# Designing a minibinder against a Pseudomonadota thioesterase

Let's begin with a tyrosine. It sits on a strand of our target, a thioesterase from Pseudomonadota, just ahead of a loop carrying a proline and two isoleucines, and it is our landmark for the site.

Here is the target: MTPEQLQQYLYQHIPLSAAMQVSVTSLADDHVTLQAPLTPNINYHETVFGGSASTLAILSAWSLLNTRLHNADLDCTLVIQRNSMEYEKPITGEFTATAYIPITENWEKFLRTFARMGKARITVVSTLRLETDRVGLFQGEFVALQR

And here is our starting minibinder, 85 residues long: DKELEEFLASVKGGSLESIVRTLLLQLGYASSDLDRRLGKEMKKSGGNPKKVFKAQKKVVKELKDKKLKKLFKAFLKEGKKLADQ

A model of the two together, with the target as the first chain:
């Protein structure tokens, strides 16, 4: 899957991502970086709406898991069970969310649990940036459910 | 240690750049202060993997969490092998 293919997949299945003008700037086995411009995500204070910031983080985490599960030939439903978002600085322009599985998680155990139980849980982290400056930190607990 | 083995396997046979990227992400999660310091080094060096790796070694020495420090030292050992090639 290419960054362009992932973008089209997001637009097709999650129309809000198109309204946010989400793009994929990096797609790798260990991370996914999504990017969004300020304009469609602006609040009345001339910064990024907090809902857009958390949504970009959620989409990045979902995209990472979806890509890894697809590469593992697993067909499942991904749902977010709970999350937290730390809004650390105002976001005044084009911003990114980079999702990765923290070193404290075990991907192989997640896959084994899913295979055995039809259901497994994993935490994904996403770091929001304005250029090189960290502006937020996302943590989400996702559940993979067998269809 | 299975989590560490998974991450090391993802960079084994890879590049110093991939280890530097892995450490940037994981250290940024561990501490926002360390993330800010490494972000400055990224910008200053133009993303040069050797310069960023050197900064990452220094940052890992400052970690107080013994479990995370042990995990990141294994990444540093692998990165040193690649940097010495």
């Amino acid at each position: 899957m290419t960054p362009e293919q992932l973008q089209q997949y997001l637009y097709q299945h999650i129309p809000l991502s198109a309204a946010m003008q989400v793009s994929v700037t990096s797609l790798a086995d260990d991370h996914v970086t999504l990017q969004a411009p300020l304009t469609p995500n602006i609040n009345y204070h001339e910064t990024v709406f907090g809902g857009s910031a958390s949504t970009l983080a959620i989409l990045s985490a979902w995209s990472l898991l979806n890509t890894r599960l697809h590469n593992a030939d697993l067909d499942c439903t991904l749902v977010i069970q709970r999350n937290s978002m730390e809004y650390e600085k105002p976001i005044t322009g084009e911003f990114t969310a980079t999702a990765y599985i923290p070193i404290t998680e075990n991907w192989e155990k997640f896959l084994r649990t899913f295979a055995r139980m039809g259901k497994a849980r994993i935490t994904v982290v996403s770091t929001l940036r304005l250029e090189t400056d960290r502006v937020g930190l996302f943590q989400g607990e996702f559940v993979a459910l067998q269809r | 240690d299975k989590e560490l083995e998974e991450f090391l396997a993802s960079v084994k046979g890879g590049s110093l750049e991939s280890i530097v990227r892995t450490l940037l992400l994981q250290l940024g999660y561990a501490s926002s202060d360390l993330d800010r310091r490494l972000g400055k080094e990224m910008k200053k060096s133009g993303g040069n993997p050797k310069k960023v790796f050197k900064a990452q070694k220094k940052v890992v020495k400052e970690l107080k969490d013994k479990k995370l420090k042990k995990l990141f030292k294994a990444f540093l050992k692998e990165g040193k092998k690649l940097a010495d090639q």

Every structure here is predicted, and every binding outcome is computed from those structures rather than measured. The starting design has no reliable placement on the target. Each trial makes a substitution in the best design so far, which we call the parent.

Trial 1. With E6Q, the binder is expected to bind more tightly. The complex now takes a definite shape, with the glutamine in helix 1 hydrogen bonding to target N106 and to the backbone of target I103 and E105. An amide can donate hydrogen bonds where glutamate cannot, which may suit this loop. We keep Q6.

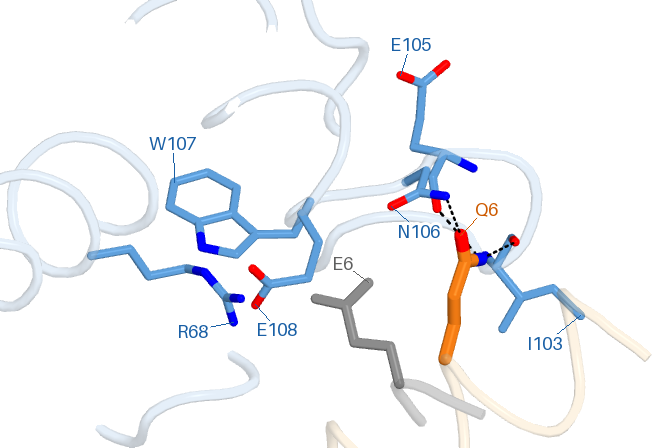
E6Q with target I103, E105 and N106, showing the old side chain in gray, the new one in orange and target residues in blue. These views use one predicted model apiece and draw its polar contacts as dashes; a bond that most other predictions lack is treated as absent in the text.

Trial 2. In the prediction, Y29H appears to compromise binding severely. The parent's tyrosine, in helix 2, lies against our landmark, target Y100, along with P102 and V125, and hydrogen bonds to target Q139. Histidine leaves no dependable complex, probably because its smaller, more polar ring cannot span that patch.

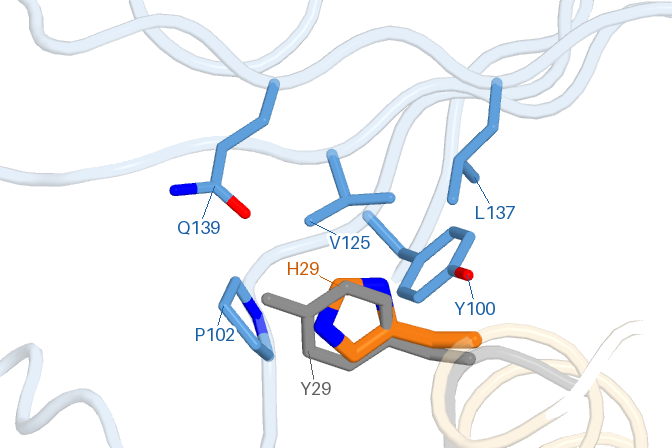
Y29H with target Y100, P102, V125 and Q139.

Trial 3. E3Q makes predicted binding much weaker. The glutamate in helix 1 only grazes target I103, yet the variant cannot be placed with confidence. So light a contact doesn't explain the loss.

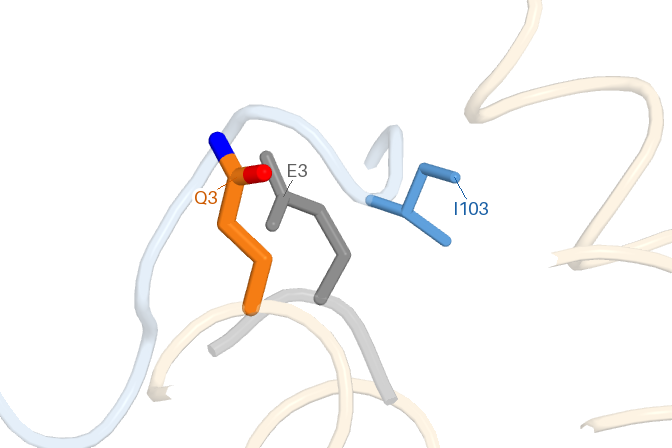
E3Q with target I103, the variant overlaid on the parent's pose.

Trial 4. Now we assess A30F, and the variant is modelled to bind more strongly than the parent. Alanine at this helix 2 position has no lasting contact, whereas phenylalanine reaches target I103 and T104. That added packing seems to outweigh some losses: binder Q6 gives up its hydrogen bond to I103, and binder R21 and D35 lose their salt bridges to target D30 and R134, respectively. We carry F30 forward.

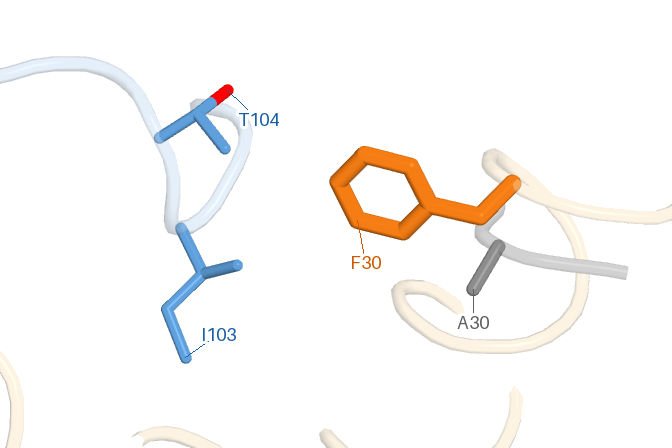
A30F with target I103 and T104.

Trial 5. With L71P, the binder is expected to bind about as tightly. Proline rests against target I103 as leucine does, although binder T22 loses a hydrogen bond to target D30. Proline often disrupts helices, but this spot in helix 5 seems to tolerate it. The parent keeps L71.

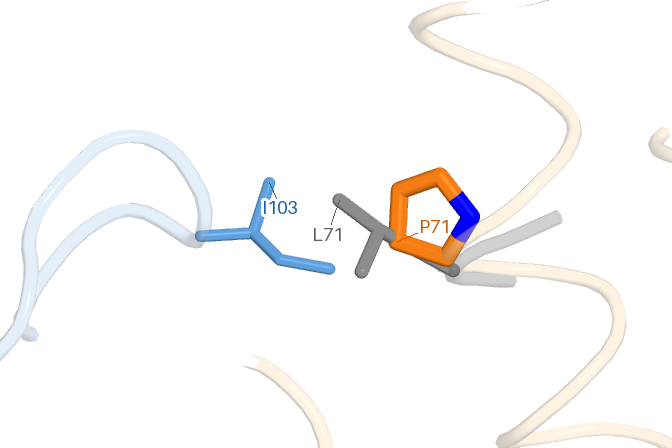
L71P with target I103.

Trial 6. By the computation, S10E appears to compromise binding. The serine in helix 1 just brushes target D30, while glutamate forms a salt bridge with target R68. Binder R21 also gains contacts with target D30 and H31, and binder Y29 with target L137. These gains don't account for the decline, though an acid near target D30 may carry a cost.

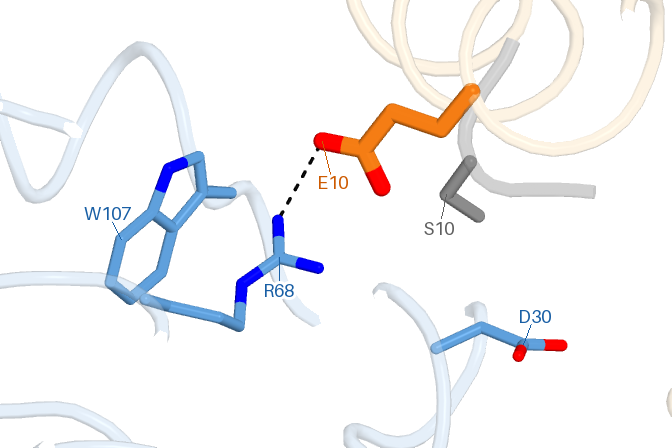
S10E with target D30, R68 and W107.

Trial 7. D35W makes modelled binding far weaker. The aspartate in helix 3 forms a salt bridge with target R129 and lies against target R134, and with tryptophan no convincing complex emerges. A small acid presumably suits these two arginines much better than a bulky, uncharged ring.

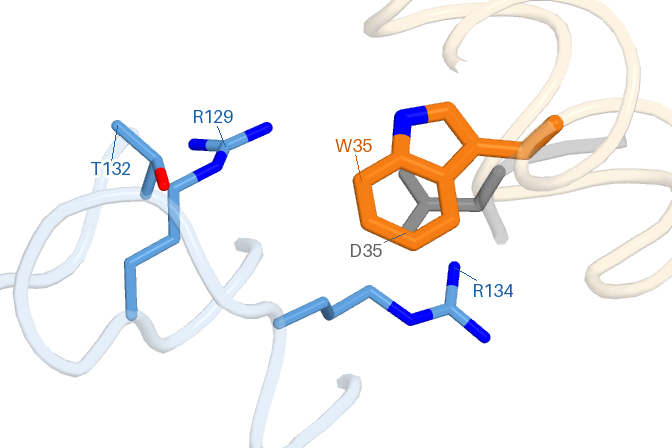
D35W with target R129, T132 and R134.

Trial 8. When we turn to K43E, the variant is predicted to bind far less strongly than the parent. The lysine in helix 3 hardly meets target T132, yet the binder's placement becomes uncertain without it. Repulsion between the new glutamate and target D133 is conceivable, but the contacts don't establish a cause.

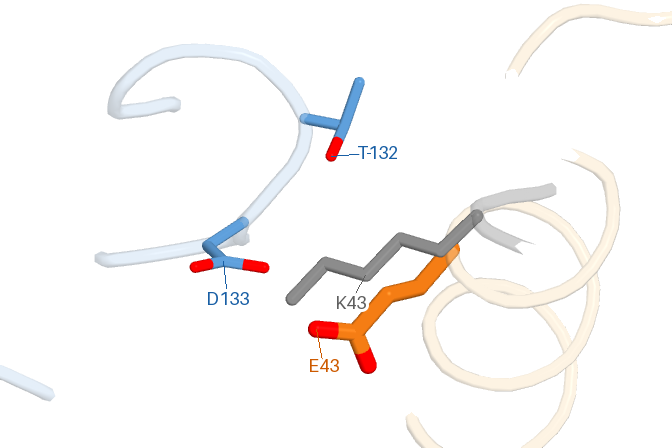
K43E with target T132 and D133, the variant overlaid on the parent's pose.

Trial 9. With Q26M, the binder is expected to bind much less tightly. This glutamine in helix 2 does two jobs: it nestles against target Y100, P102 and I103, and it hydrogen bonds to the backbone of target I101 and I103. Methionine is similar in size but lacks the amide, which is probably why the variant finds no reliable fit.

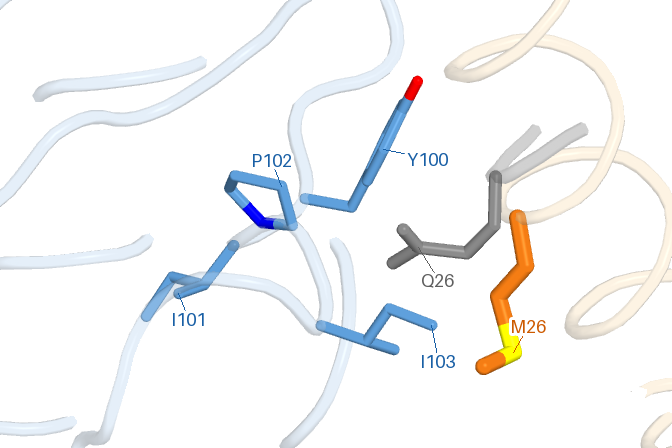
Q26M with target Y100, I101, P102 and I103.

Trial 10. In the model, F30Q appears to compromise binding badly. The ring that covers target I103 and T104 is gone, and so is any well-defined complex. Remember that the earlier alanine allows a complex without that packing, so the polar glutamine may bring a penalty of its own.

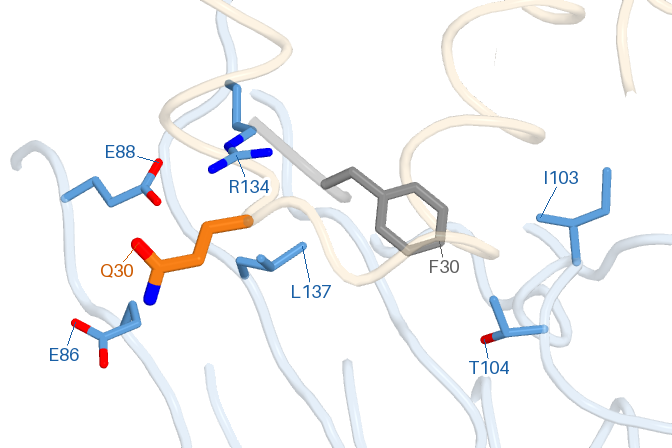
F30Q with target residues including I103 and T104, the variant overlaid on the parent's pose.

Trial 11. S32P makes computed binding weaker. The serine in helix 3 only skims target R134, while proline presses against it, and binder Y29 picks up target L137. The extra contacts don't explain the result. Proline may strain this part of the helix.

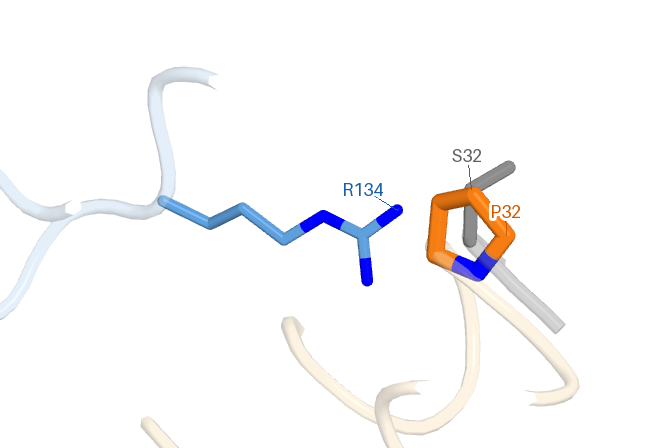
S32P with target R134.

Trial 12. For L24W, the prediction is stronger binding than the parent's. Leucine at this helix 2 position makes no consistent contact, but tryptophan reaches target R129 and T132. Its broad ring is a good surface for an arginine to lie on, which plausibly explains the gain. We keep W24.

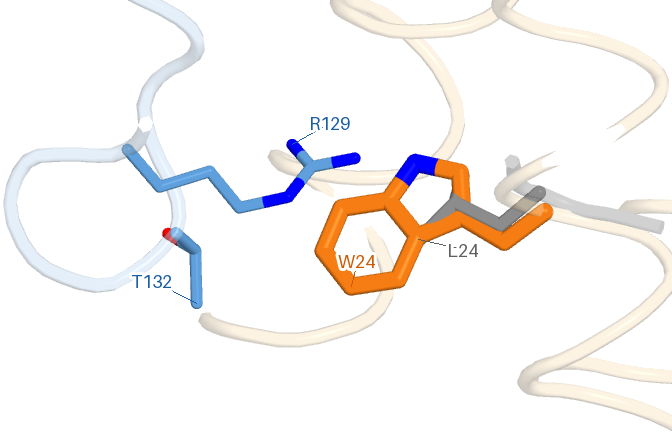
L24W with target R129 and T132.

Trial 13. With F30I, the binder is expected to bind less tightly. Isoleucine fails to hold phenylalanine's contacts with target I103 and T104, although binder Q6 now meets target E108 and binder F72 meets I103. Taken with alanine and glutamine, this suggests that the position rewards the reach of a ring as well as nonpolar character.

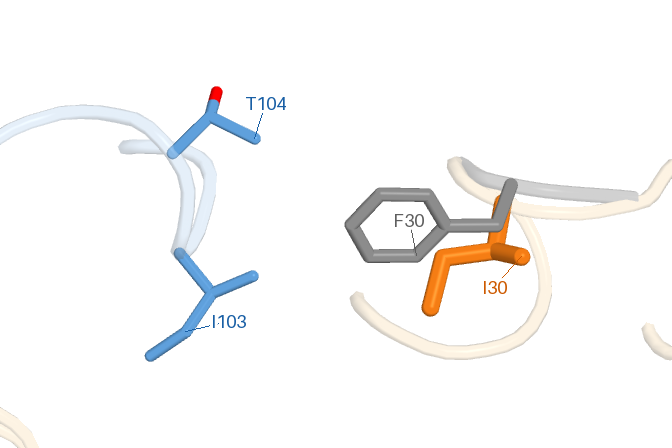
F30I with target I103 and T104.

Trial 14. As modelled, W24T appears to compromise binding sharply. Threonine loses the packing against target R129 and T132, while binder Q6 gains a contact with target E108. The earlier leucine lacks that packing too, so threonine's small size and poor fit in helices may add to the damage.

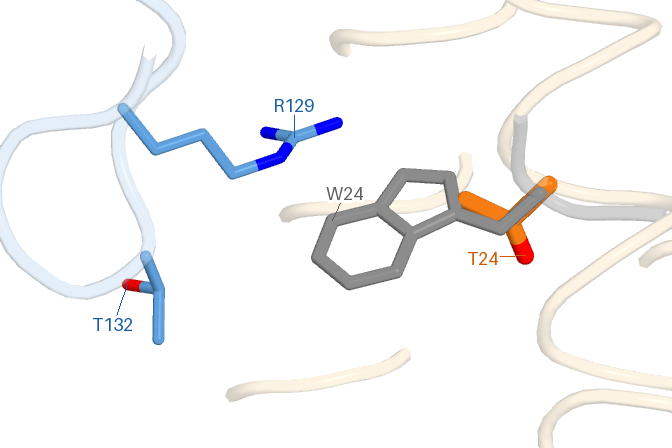
W24T with target R129 and T132.

Trial 15. G28W makes predicted binding far weaker. The glycine in helix 2 hydrogen bonds through its backbone to target R134, and the tryptophan variant has no trustworthy placement. Where the backbone comes this close, there is probably no room for a large side chain.

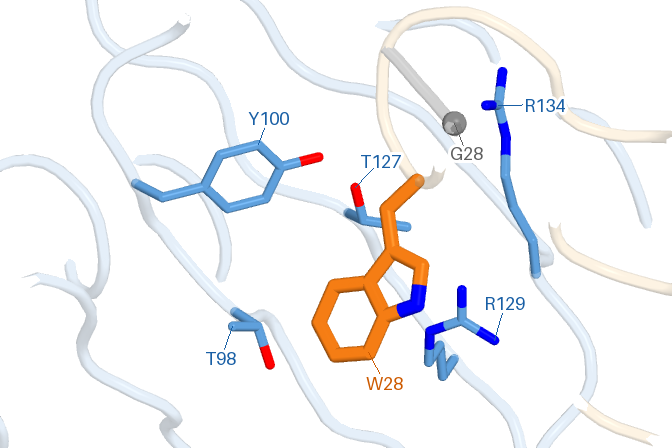
G28W with target T98, Y100, T127, R129 and R134.

Trial 16. Now we assess F7L, and the variant is computed to bind more strongly than the parent. Phenylalanine in helix 1 makes only glancing contact with target I103, whereas leucine settles against it, perhaps because its shape fits better. Over in helix 3, binder R36 gains a salt bridge with target E88 and a hydrogen bond to the backbone of target R134, though it also nears the like charge of target K89. Either region may contribute, and we keep L7.

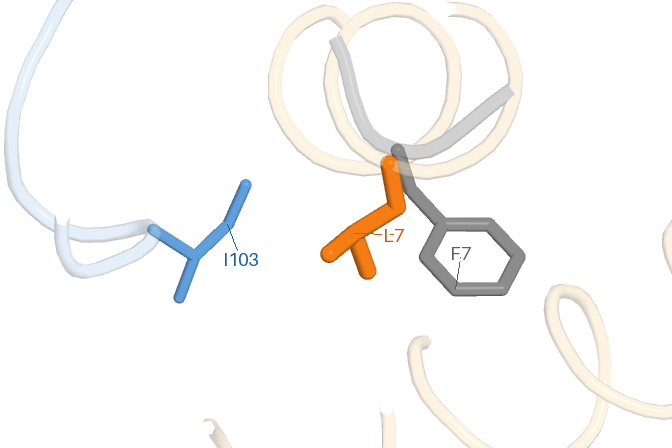
F7L with target I103.

The best design of the series is therefore E6Q/F7L/L24W/A30F. It has a confidently modelled interface and is predicted to bind far more strongly than the start.

Here is its sequence: DKELEQLLASVKGGSLESIVRTLWLQLGYFSSDLDRRLGKEMKKSGGNPKKVFKAQKKVVKELKDKKLKKLFKAFLKEGKKLADQ

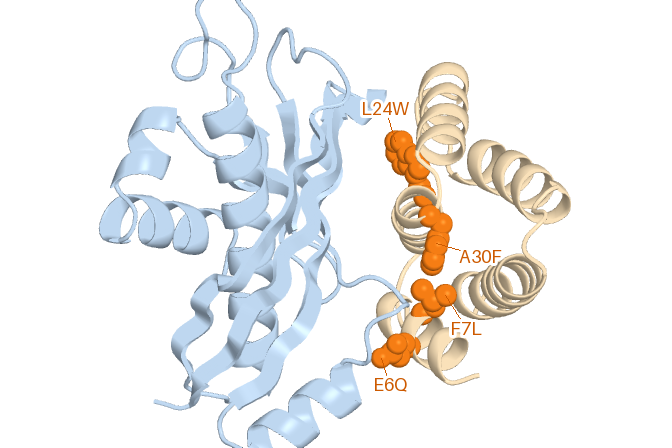
The whole final complex, with the target in pale blue, the binder in pale orange and the side chains that differ from the start as orange spheres.

So what does this target want from a binder? The predictions favor an interface centered on helix 2. They favor a tyrosine at binder position 29 against target Y100, P102 and V125, and a glutamine at 26 to hydrogen bond with the neighboring loop's backbone. On either side they favor aromatic rings, with binder W24 on target R129 and T132, and binder F30 on target I103 and T104.

Around that center, the predictions favor an amide at binder position 6 for the same loop, a leucine at 7 against target I103, and an acid at 35 facing target R129 and R134.

They argue against bulk at binder positions 28 and 35, smaller side chains at 24, 29 and 30, proline at 32, and glutamate at 10 or 43. They also favor leaving binder E3 in place, because even a residue that makes little contact can matter greatly to predicted binding.